The target is a Rieske (2Fe-2S) protein from a Planctomycetaceae bacterium.

Target sequence: MRWVDTVTADQCPAGTIVEHVVDGTVLAIANISGVFRVTDGICPHQGGSIGKGTLHQYETCIVRCPWHGWEYDLETGQHQSIPSVALETYESRVVGGVVQVGFEQ

Starting antibody Fv, numbered sequentially along each chain: VH: EVQLVESGGGLVQPGGSLRLSCAASGFSVNNFYVHWVRQAPGKGLEWVAYIRTKKGKISYADSVKGRFTISADTSKNTAYLQMNSLRAEDTAVYYCARSLNGSSRRRPFDYWGQGTLVTVSS VL: DIQMTQSPSSLSASVGDRVTITCRASQSIDDYLAWYQQKPGKAPKLLIYSTSNRRSGVPSRFSGSRSGTDFTLTISSLQPEDFATYYCQQYDSDVLTFGQGTKVEIK

Predicted starting complex, target first:
């Protein structure tokens, strides 16, 4: 597992989601009650930014893409209405106040 | 919404064969790891195999390697476990389960089926 | 294979009790450990993964922790619906393994 620094925990307070680009990969990073959920940041529909979407029901980790309102579970990556659609997800941890994202080698 | 339904269990003699099916709904088997886990009567859980169809990845427990084959048919959204050369110790309830997501093999199982019983007895 | 040694095998407790279940891995598994709850005649349910992350919808009385290769599930105040069998599982290896289970019974 290769761990890469992204945002600081302060830059993504609880109940927020942000877009972050690292190593050419666009990510969505959400803080759900102190747990950081990380997915692909590009909506597969037409390329809207998941990280600029709206978090619904903070306890359930659902994000709404800002372009066409597609909704995803950030824990599983699963599209809420279309079974064949899912986002890639990534492991995260906090080290020294920085959110790190894990990429498999 | 997300469901996994196992079928194909039954009574079989030692040395016989069975094919189990795991019909999935609410997600595509092509996008997740699908696992088989078994539980002998009154015993604990034992992982059997997984398949990650889109990534071409398969793994087996040593206890079944060479006898069992896991596969999937994406068009039917169904995974299969072909069990050959069955033994008494293969008697168990067989569950299929989905990984939390399909991005890494290092994921727990968030949805399970209700199981299908396989009895291997003379 | 990575062996998961779970203890105790069973325990008796009353509603409101603090319950602790441990699981020891035979080698380092990093944080790749999950806890499942299983009731008689039912499939297991995921409670906690990555050592300490509660699955969405799991009550806050369930918590997980780690010290080296020793992993702990804690139920801070046992409820009537918590009487069940609990399993740990490592998912670091390509061959996944479960602990033997801990049955939590009414005292």
């Amino acid at each position: 597992m290769r761990w890469v620094d992204t945002v600081t925990a302060d830059q993504c307070p609880a109940g927020t989601i942000v877009e972050h680009v690292v190593d050419g990969t666009v990510l969505a990073i959400a803080n759900i009650s102190g747990v950081f959920r990380v997915t692909d940041g590009i909506c597969p529909h037409q390329g809207g930014s998941i990280g600029k979407g709206t978090l619904h029901q903070y306890e359930t980790c659902i994000v709404r893409c800002p372009w066409h309102g597609w909704e995803y579970d950030l824990e599983t990556g699963q599209h809420q209405s279309i079974p064949s659609v899912a986002l890639e997800t990534y492991e995260s941890r906090v080290v020294g106040g920085v959110v790190q994202v894990g990429f498999e080698q | 919404e997300v469901q996994l339904v196992e079928s194909g269990g039954g009574l079989v003699q030692p040395g016989g064969s069975l094919r189990l099916s795991c019909a999935a709904s609410g997600f595509s088997v092509n996008n997740f790891y699908v696992h088989w886990v078994r539980q002998a009567p009154g015993k604990g859980l034992e992982w059997v195999a997984y398949i990650r169809t889109k990534k071409g990845k398969i793994s087996y427990a040593d206890s079944v390697k060479g006898r069992f084959t896991i596969s999937a048919d994406t068009s039917k959204n169904t995974a299969y476990l072909q069990m050959n050369s069955l033994r008494a110790e293969d008697t168990a309830v067989y569950y299929c389960a989905r990984s939390l997501n399909g991005s890494s093999r290092r994921r727990p199982f968030d949805y399970w089926g209700q199981g299908t019983l396989v009895t291997v007895s003379s | 294979d990575i062996q998961m040694t779970q203890s105790p095998s069973s325990l008796s407790a009353s509603v409101g009790d603090r319950v602790t279940i441990t699981c020891r891995a035979s080698q380092s598994i990093d944080d790749y450990l999950a806890w499942y709850q299983q009731k008689p005649g039912k499939a297991p349910k995921l409670l906690i993964y990555s050592t300490s992350n509660r699955r969405s919808g799991v009550p806050s009385r369930f918590s997980g922790s780690r010290s080296g290769t020793d992993f702990t599930l804690t139920i801070s105040s046992l409820q009537p619906e918590d009487f069940a069998t609990y399993y740990c599982q490592q998912y670091d290896s390509d061959v996944l393994t479960f602990g033997q289970g801990t049955k939590v019974e009414i005292k």

Every structure and every change in binding described here was computed, and none was measured.

## Variant 1: heavy-chain 26 and 27

Heavy-chain G26→T and F27→E, in CDR-H1, were together predicted to weaken binding. Both original residues had only grazed target Q78 and P83, and the variant could not be placed reliably on the target. Such light contacts explain little, but glycine and phenylalanine often shape this loop, so its conformation may have suffered. The starting antibody remained the working design.

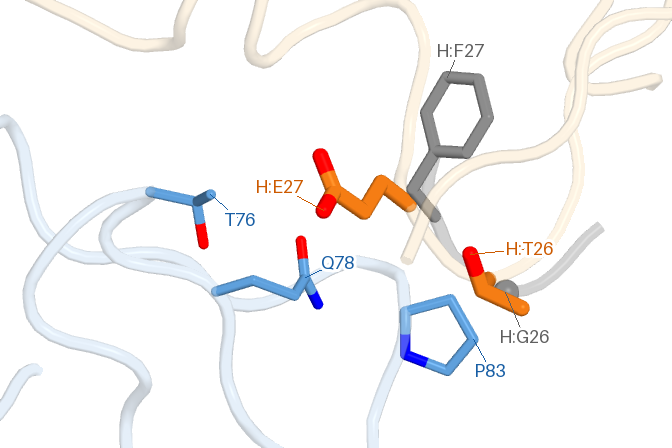
Heavy-chain G26→T and F27→E, with old side chains in gray, new ones in orange, and target T76, Q78 and P83 in blue. In every panel, a dashed line is a polar contact in that particular model; the text follows the consensus of the predictions, so the two can differ.

## Variant 2: heavy-chain 98 and 110

With heavy-chain R98→Y and D110→Y, at either end of CDR-H3, predicted affinity fell. The arginine and aspartate had merely brushed target T76, and no dependable binding mode emerged for the tyrosines. These positions commonly form a salt bridge that braces the base of the loop, which may have mattered more than their target contacts. Neither swap was kept.

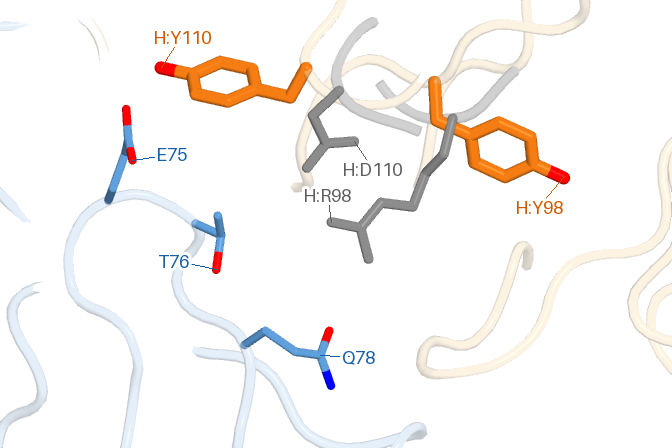
Heavy-chain R98→Y and D110→Y, with target E75, T76 and Q78.

## Variant 3: light-chain 32

Light-chain Y32→E, in CDR-L1, was predicted to be beneficial. The tyrosine had lain against target E91 and hydrogen-bonded to it, whereas the glutamate put a negative charge beside that carboxylate, so the local chemistry does not explain the gain.

The benefit may have come from CDR-H3 settling differently. Heavy-chain N101 gained a hydrogen bond to the backbone of target E75 and heavy-chain R105 came against target E91, although heavy-chain S103 lost its bond to the backbone of target T89. This variant became the working design.

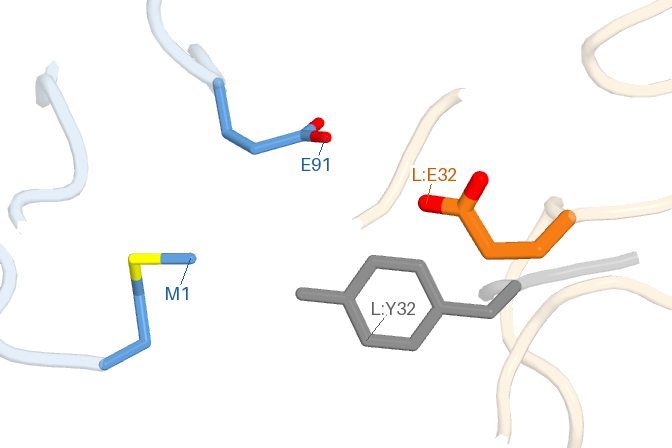
Light-chain Y32→E, with target M1 and E91.

## Variant 4: heavy-chain 101

In CDR-H3, heavy-chain N101→G was predicted to be neutral. The asparagine had bonded to the backbone of target E75 and rested against T76 and T89, all of which glycine only skimmed. Heavy-chain F32 also lost its contact with target T76. Either those interactions were worth little or the backbone freedom of glycine made up for them. The working design was unchanged.

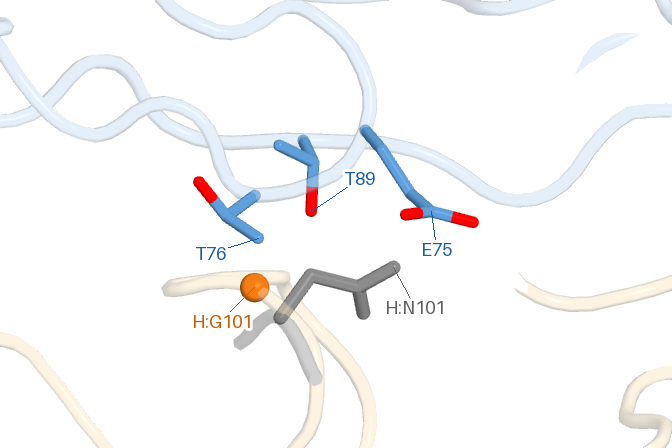
Heavy-chain N101→G, with target E75, T76 and T89.

## Variant 5: heavy-chain 57, 101 and 102

Heavy-chain K57→T in CDR-H2 was combined with N101→G and G102→P in CDR-H3, and predicted affinity rose. T57 gave up the lysine's salt bridge to target E104, and G101 again shed the asparagine's bond to target E75. But where G102 had hardly reached target E88 and T89, proline sat against A86, and its backbone hydrogen-bonded to both the backbone and the side chain of target T89.

Further along the heavy-chain loop, the S104 backbone bonded to target E88, R105 formed a salt bridge with target E104, and R107 bonded to target T89. Heavy-chain N31 and F32 lost some packing, and heavy-chain R52 lost its salt bridge to target E88. Proline plausibly fixed CDR-H3 in a shape matching the target loop, though it was never tested alone. All three swaps were carried forward.

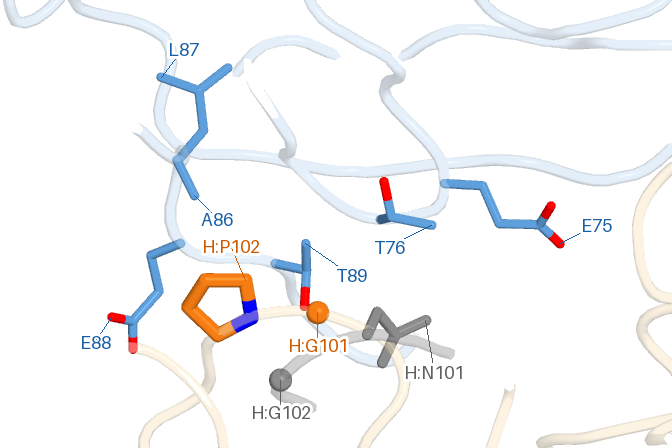
Heavy-chain N101→G and G102→P, with target E75, T76 and A86 through T89.

## Variant 6: heavy-chain 26, 28 and 32

The CDR-H1 swaps heavy-chain G26→I, S28→E and F32→P were predicted to be strongly deleterious. S28 had made a backbone-to-backbone hydrogen bond with target P83, while G26 lay loosely by target Q78 and P83, and F32 by target T76, Q78 and A86. The new complex was too uncertain to read. Removing a glycine and introducing a proline could each have distorted the loop, and the set was dropped.

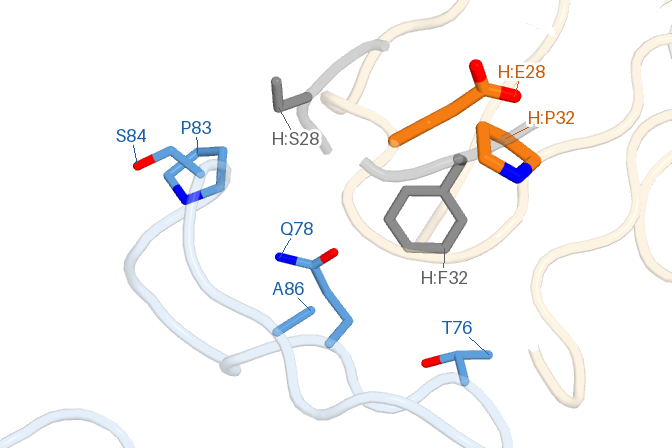
Heavy-chain S28→E and F32→P, with target T76, Q78, P83, S84 and A86.

## Variant 7: heavy-chain 34, light-chain 32 and 54

Heavy-chain V34→I in CDR-H1 came with the light-chain reversion E32→Y and light-chain R54→L in CDR-L2, and predicted affinity decreased sharply. V34 had had no lasting target contact, E32 had lain against target M1 and E91, and the R54 backbone had hydrogen-bonded to target R37. With no trustworthy placement for the variant, the loss could not be assigned to any one swap. None was retained.

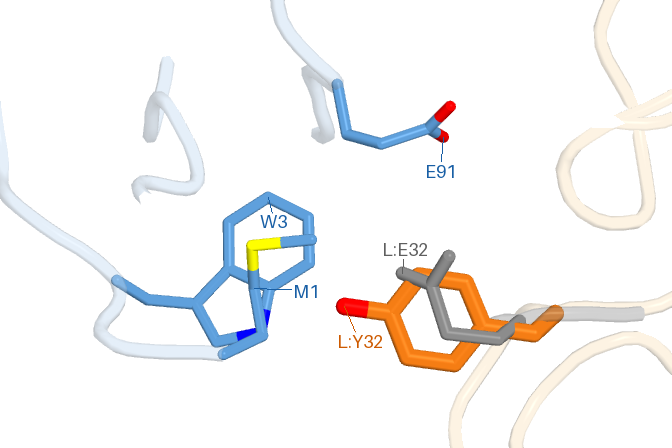
Light-chain E32→Y, with target M1, W3 and E91.

## Variant 8: light-chain 94

Light-chain D94→N, in CDR-L3, was predicted to be harmless, with no real gain. Neither residue engaged the target consistently, which probably explains why removing the charge mattered so little. Heavy-chain P102 picked up a contact with target L87, but the working design stayed as it was.

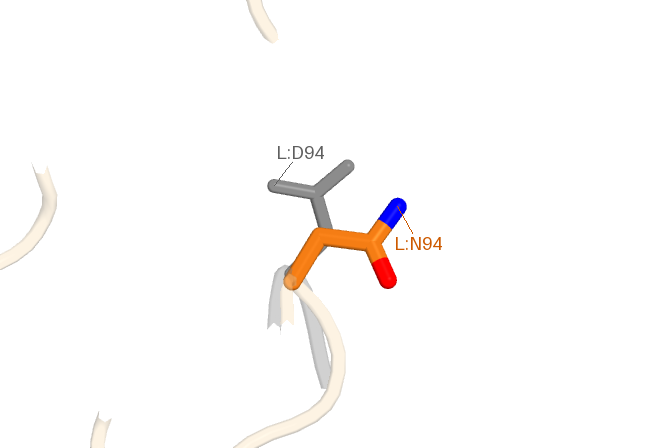
Light-chain D94→N, with no target residue near enough to draw.

## Variant 9: heavy-chain 106, light-chain 94

Pairing heavy-chain R106→P in CDR-H3 with light-chain D94→N was predicted to strengthen binding. Neither position held the target before or after, yet contacts gathered around target E88: heavy-chain R52 regained its salt bridge, heavy-chain P102 pressed against it, and the heavy-chain S103 backbone bonded to it. Heavy-chain R105 and light-chain E32 lost their contact with target M1.

Since D94→N alone had been neutral, the proline was the likelier cause, perhaps by stiffening the loop and positioning its neighbours. Both swaps entered the working design.

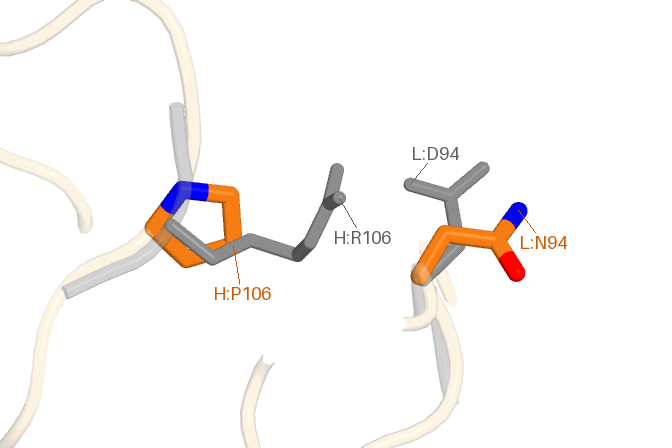
Heavy-chain R106→P and light-chain D94→N, with no target residue close enough to show.

## Variant 10: light-chain 32, 51 and 54

Light-chain E32→F in CDR-L1, with T51→A and R54→L in CDR-L2, was predicted to be very harmful. E32 had sat against target E91, T51 had made no steady contact, and R54 had bonded through its backbone to target R37. The variant found no convincing orientation and was discarded. Like variant 7, it combined an aromatic at light-chain 32 with leucine at 54, leaving their effects entangled.

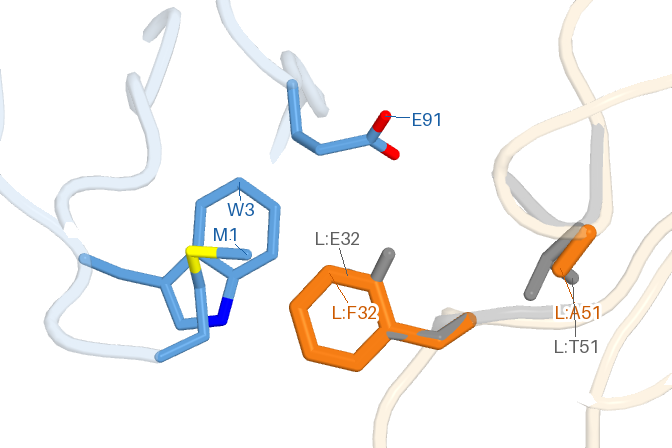
Light-chain E32→F and T51→A, superimposed on the earlier design's pose, with target M1, W3 and E91.

## Variant 11: light-chain 54

With light-chain R54→L alone, predicted affinity fell steeply. The arginine's bond to target R37 had used its backbone, which leucine could in principle also supply, and no reliable complex was obtained to show what changed. The side chain may have supported CDR-L2 or offered useful positive charge toward an acidic target. This swap could therefore have been enough to sink variants 7 and 10, and arginine stayed.

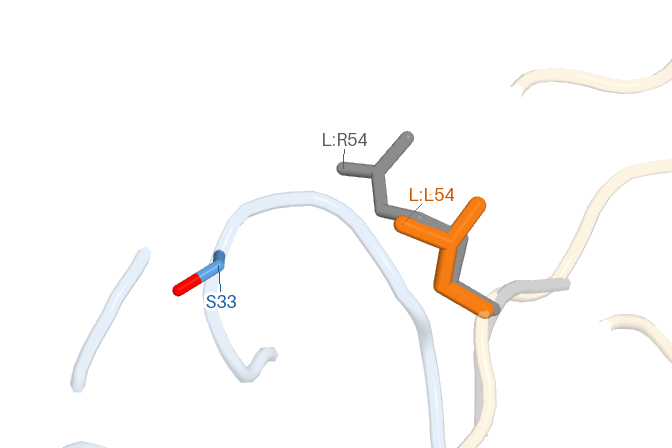
Light-chain R54→L, superimposed on the earlier design's pose, with target S33.

## Variant 12: heavy-chain 103, light-chain 50

Heavy-chain S103→L in CDR-H3 and light-chain S50→H in CDR-L2 were predicted to weaken binding greatly. The S103 backbone had bonded to target E88, and S50 to target E91. The variant's contacts could not be established, but larger side chains may have crowded this closely held target loop at either position. Both serines remained in the working design.

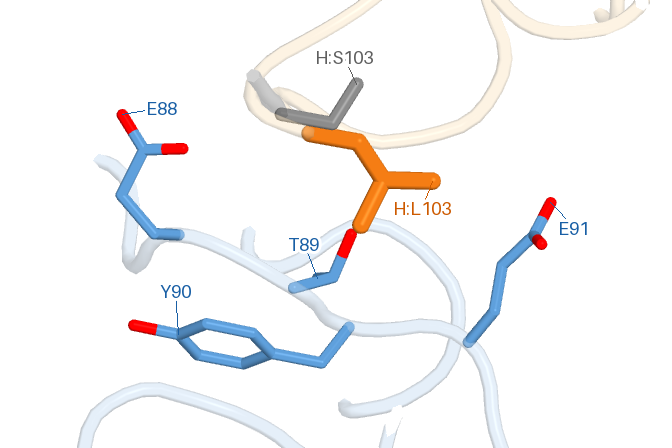
Heavy-chain S103→L, with target E88, T89, Y90 and E91.

## Variant 13: heavy-chain 102, light-chain 32

Heavy-chain P102→S with light-chain E32→N brought a large decrease in predicted affinity. Serine made backbone hydrogen bonds to target T76 and T89 but lacked the proline's packing against A86 and E88 and its bond to the T89 side chain. The asparagine scarcely reached target E91.

Heavy-chain R105 gained a salt bridge to target E91, while heavy-chain S103 lost its bond to target E88 and light-chain D31 its salt bridge to target R93. The pattern fits a structural role for the proline, though the light-chain swap may have contributed. Neither was kept.

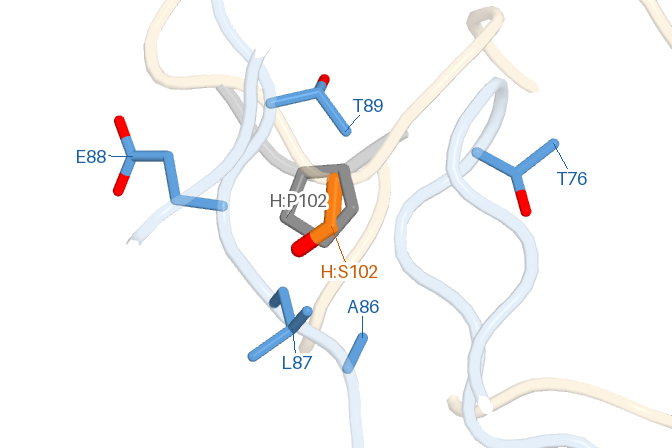
Heavy-chain P102→S, with target T76 and A86 through T89.

## Variant 14: heavy-chain 27, light-chain 53

Together, heavy-chain F27→T in CDR-H1 and light-chain N53→I in CDR-L2 were predicted to be highly deleterious. Threonine brushed target Q78 and P83 much as phenylalanine had. Isoleucine kept the contact with target V35 but could not replace the asparagine's hydrogen bonds to the backbone and side chain of target S92, a strand residue.

Light-chain D31 also lost its salt bridge to target R93, although light-chain R55 gained one to target E75. The missing polar contacts offer a plausible explanation, but losing F27 may also have unsettled CDR-H1. The variant was set aside.

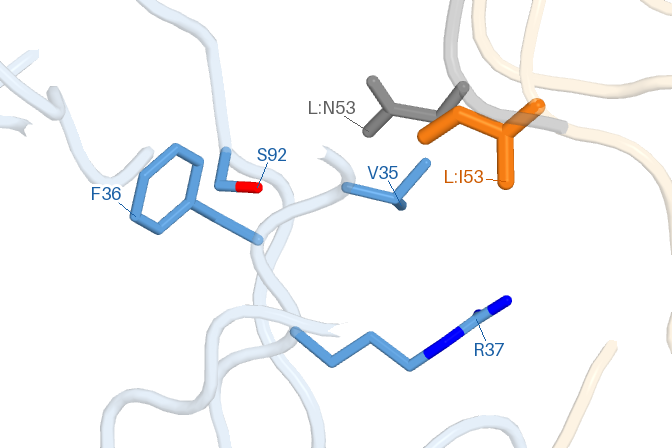
Light-chain N53→I, with target V35, F36, R37 and S92.

## Variant 15: heavy-chain 32 and 103

Heavy-chain F32→W in CDR-H1 and S103→A in CDR-H3 were predicted to be helpful. Phenylalanine had covered target A86, and the larger indole reached Q78 as well. Target Q78 also gained hydrogen bonds with heavy-chain R98 and the heavy-chain G26 backbone.

Alanine only grazed target E88 and T89, without the serine's backbone bond to E88, and heavy-chain S28 and N31 lost their bonds to target P83 and S84. Better enclosure of Q78 probably outweighed those losses, although the swaps were not separated. Both were carried forward.

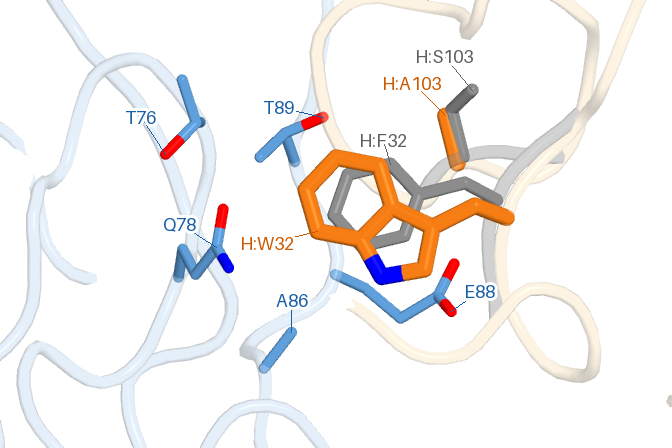
Heavy-chain F32→W and S103→A, with target T76, Q78, A86, E88 and T89.

## Variant 16: heavy-chain 98

After heavy-chain R98→Q, at the base of CDR-H3, predicted affinity fell markedly. Arginine had hydrogen-bonded to target Q78, whereas the shorter, uncharged glutamine made no lasting contact. Heavy-chain L100 and P102 lost their packing against target E75 and E88, respectively, and light-chain D31 lost its salt bridge to target R93.

New interactions, including those of light-chain R55 and S56 with target E75, did not compensate. Taken with variant 2, this suggested that the arginine also supported the loop, and it was retained.

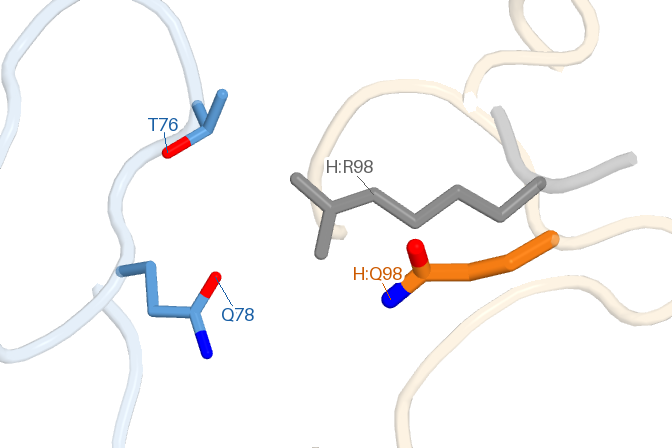
Heavy-chain R98→Q, with target T76 and Q78.

## The resulting design and what the predictions favor

Variant 15 was the best design, with predicted affinity far above that of the start. It carried heavy-chain F32→W, K57→T, N101→G, G102→P, S103→A and R106→P, plus light-chain Y32→E and D94→N.

Final sequences: VH: EVQLVESGGGLVQPGGSLRLSCAASGFSVNNWYVHWVRQAPGKGLEWVAYIRTKKGTISYADSVKGRFTISADTSKNTAYLQMNSLRAEDTAVYYCARSLGPASRPRPFDYWGQGTLVTVSS VL: DIQMTQSPSSLSASVGDRVTITCRASQSIDDELAWYQQKPGKAPKLLIYSTSNRRSGVPSRFSGSRSGTDFTLTISSLQPEDFATYYCQQYDSNVLTFGQGTKVEIK

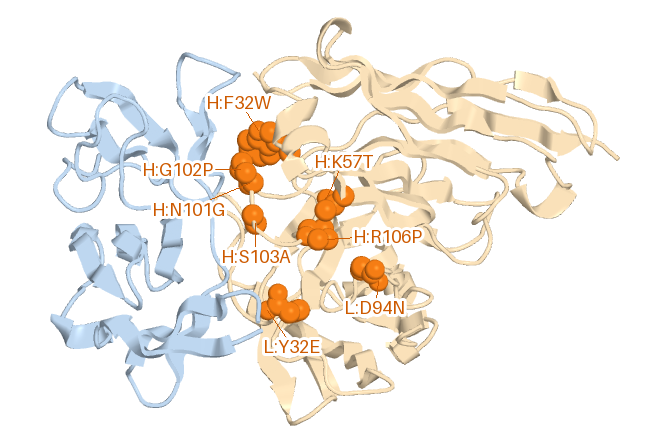
The whole final complex, with the target in pale blue, the binder in pale orange and side chains that differ from the start as orange spheres.

The predictions favor a shaped CDR-H3 lying along target A86 to E91, with heavy-chain prolines at 102 and 106, small residues at 101 and 103, and heavy-chain arginines at 52 and 107 pairing with target E88 and E91. Around target Q78, they favor a large aromatic at heavy-chain 32 and arginine at heavy-chain 98.

On the light-chain side, they favor arginine at 54 and polar partners for the target: D31 for target R93, Y49 for target R37 and E75, S50 and Y91 for target E91, and N53 for target S92. Glutamate at light-chain 32 was preferred to tyrosine despite the neighbouring like charge.

The clearest swaps to avoid are light-chain R54→L and heavy-chain R98→Q, each predicted to be very harmful alone. Combined swaps argue less directly against replacing heavy-chain G26, F27 or P102, adding bulk at heavy-chain 103 or light-chain 50, and making light-chain 53 hydrophobic.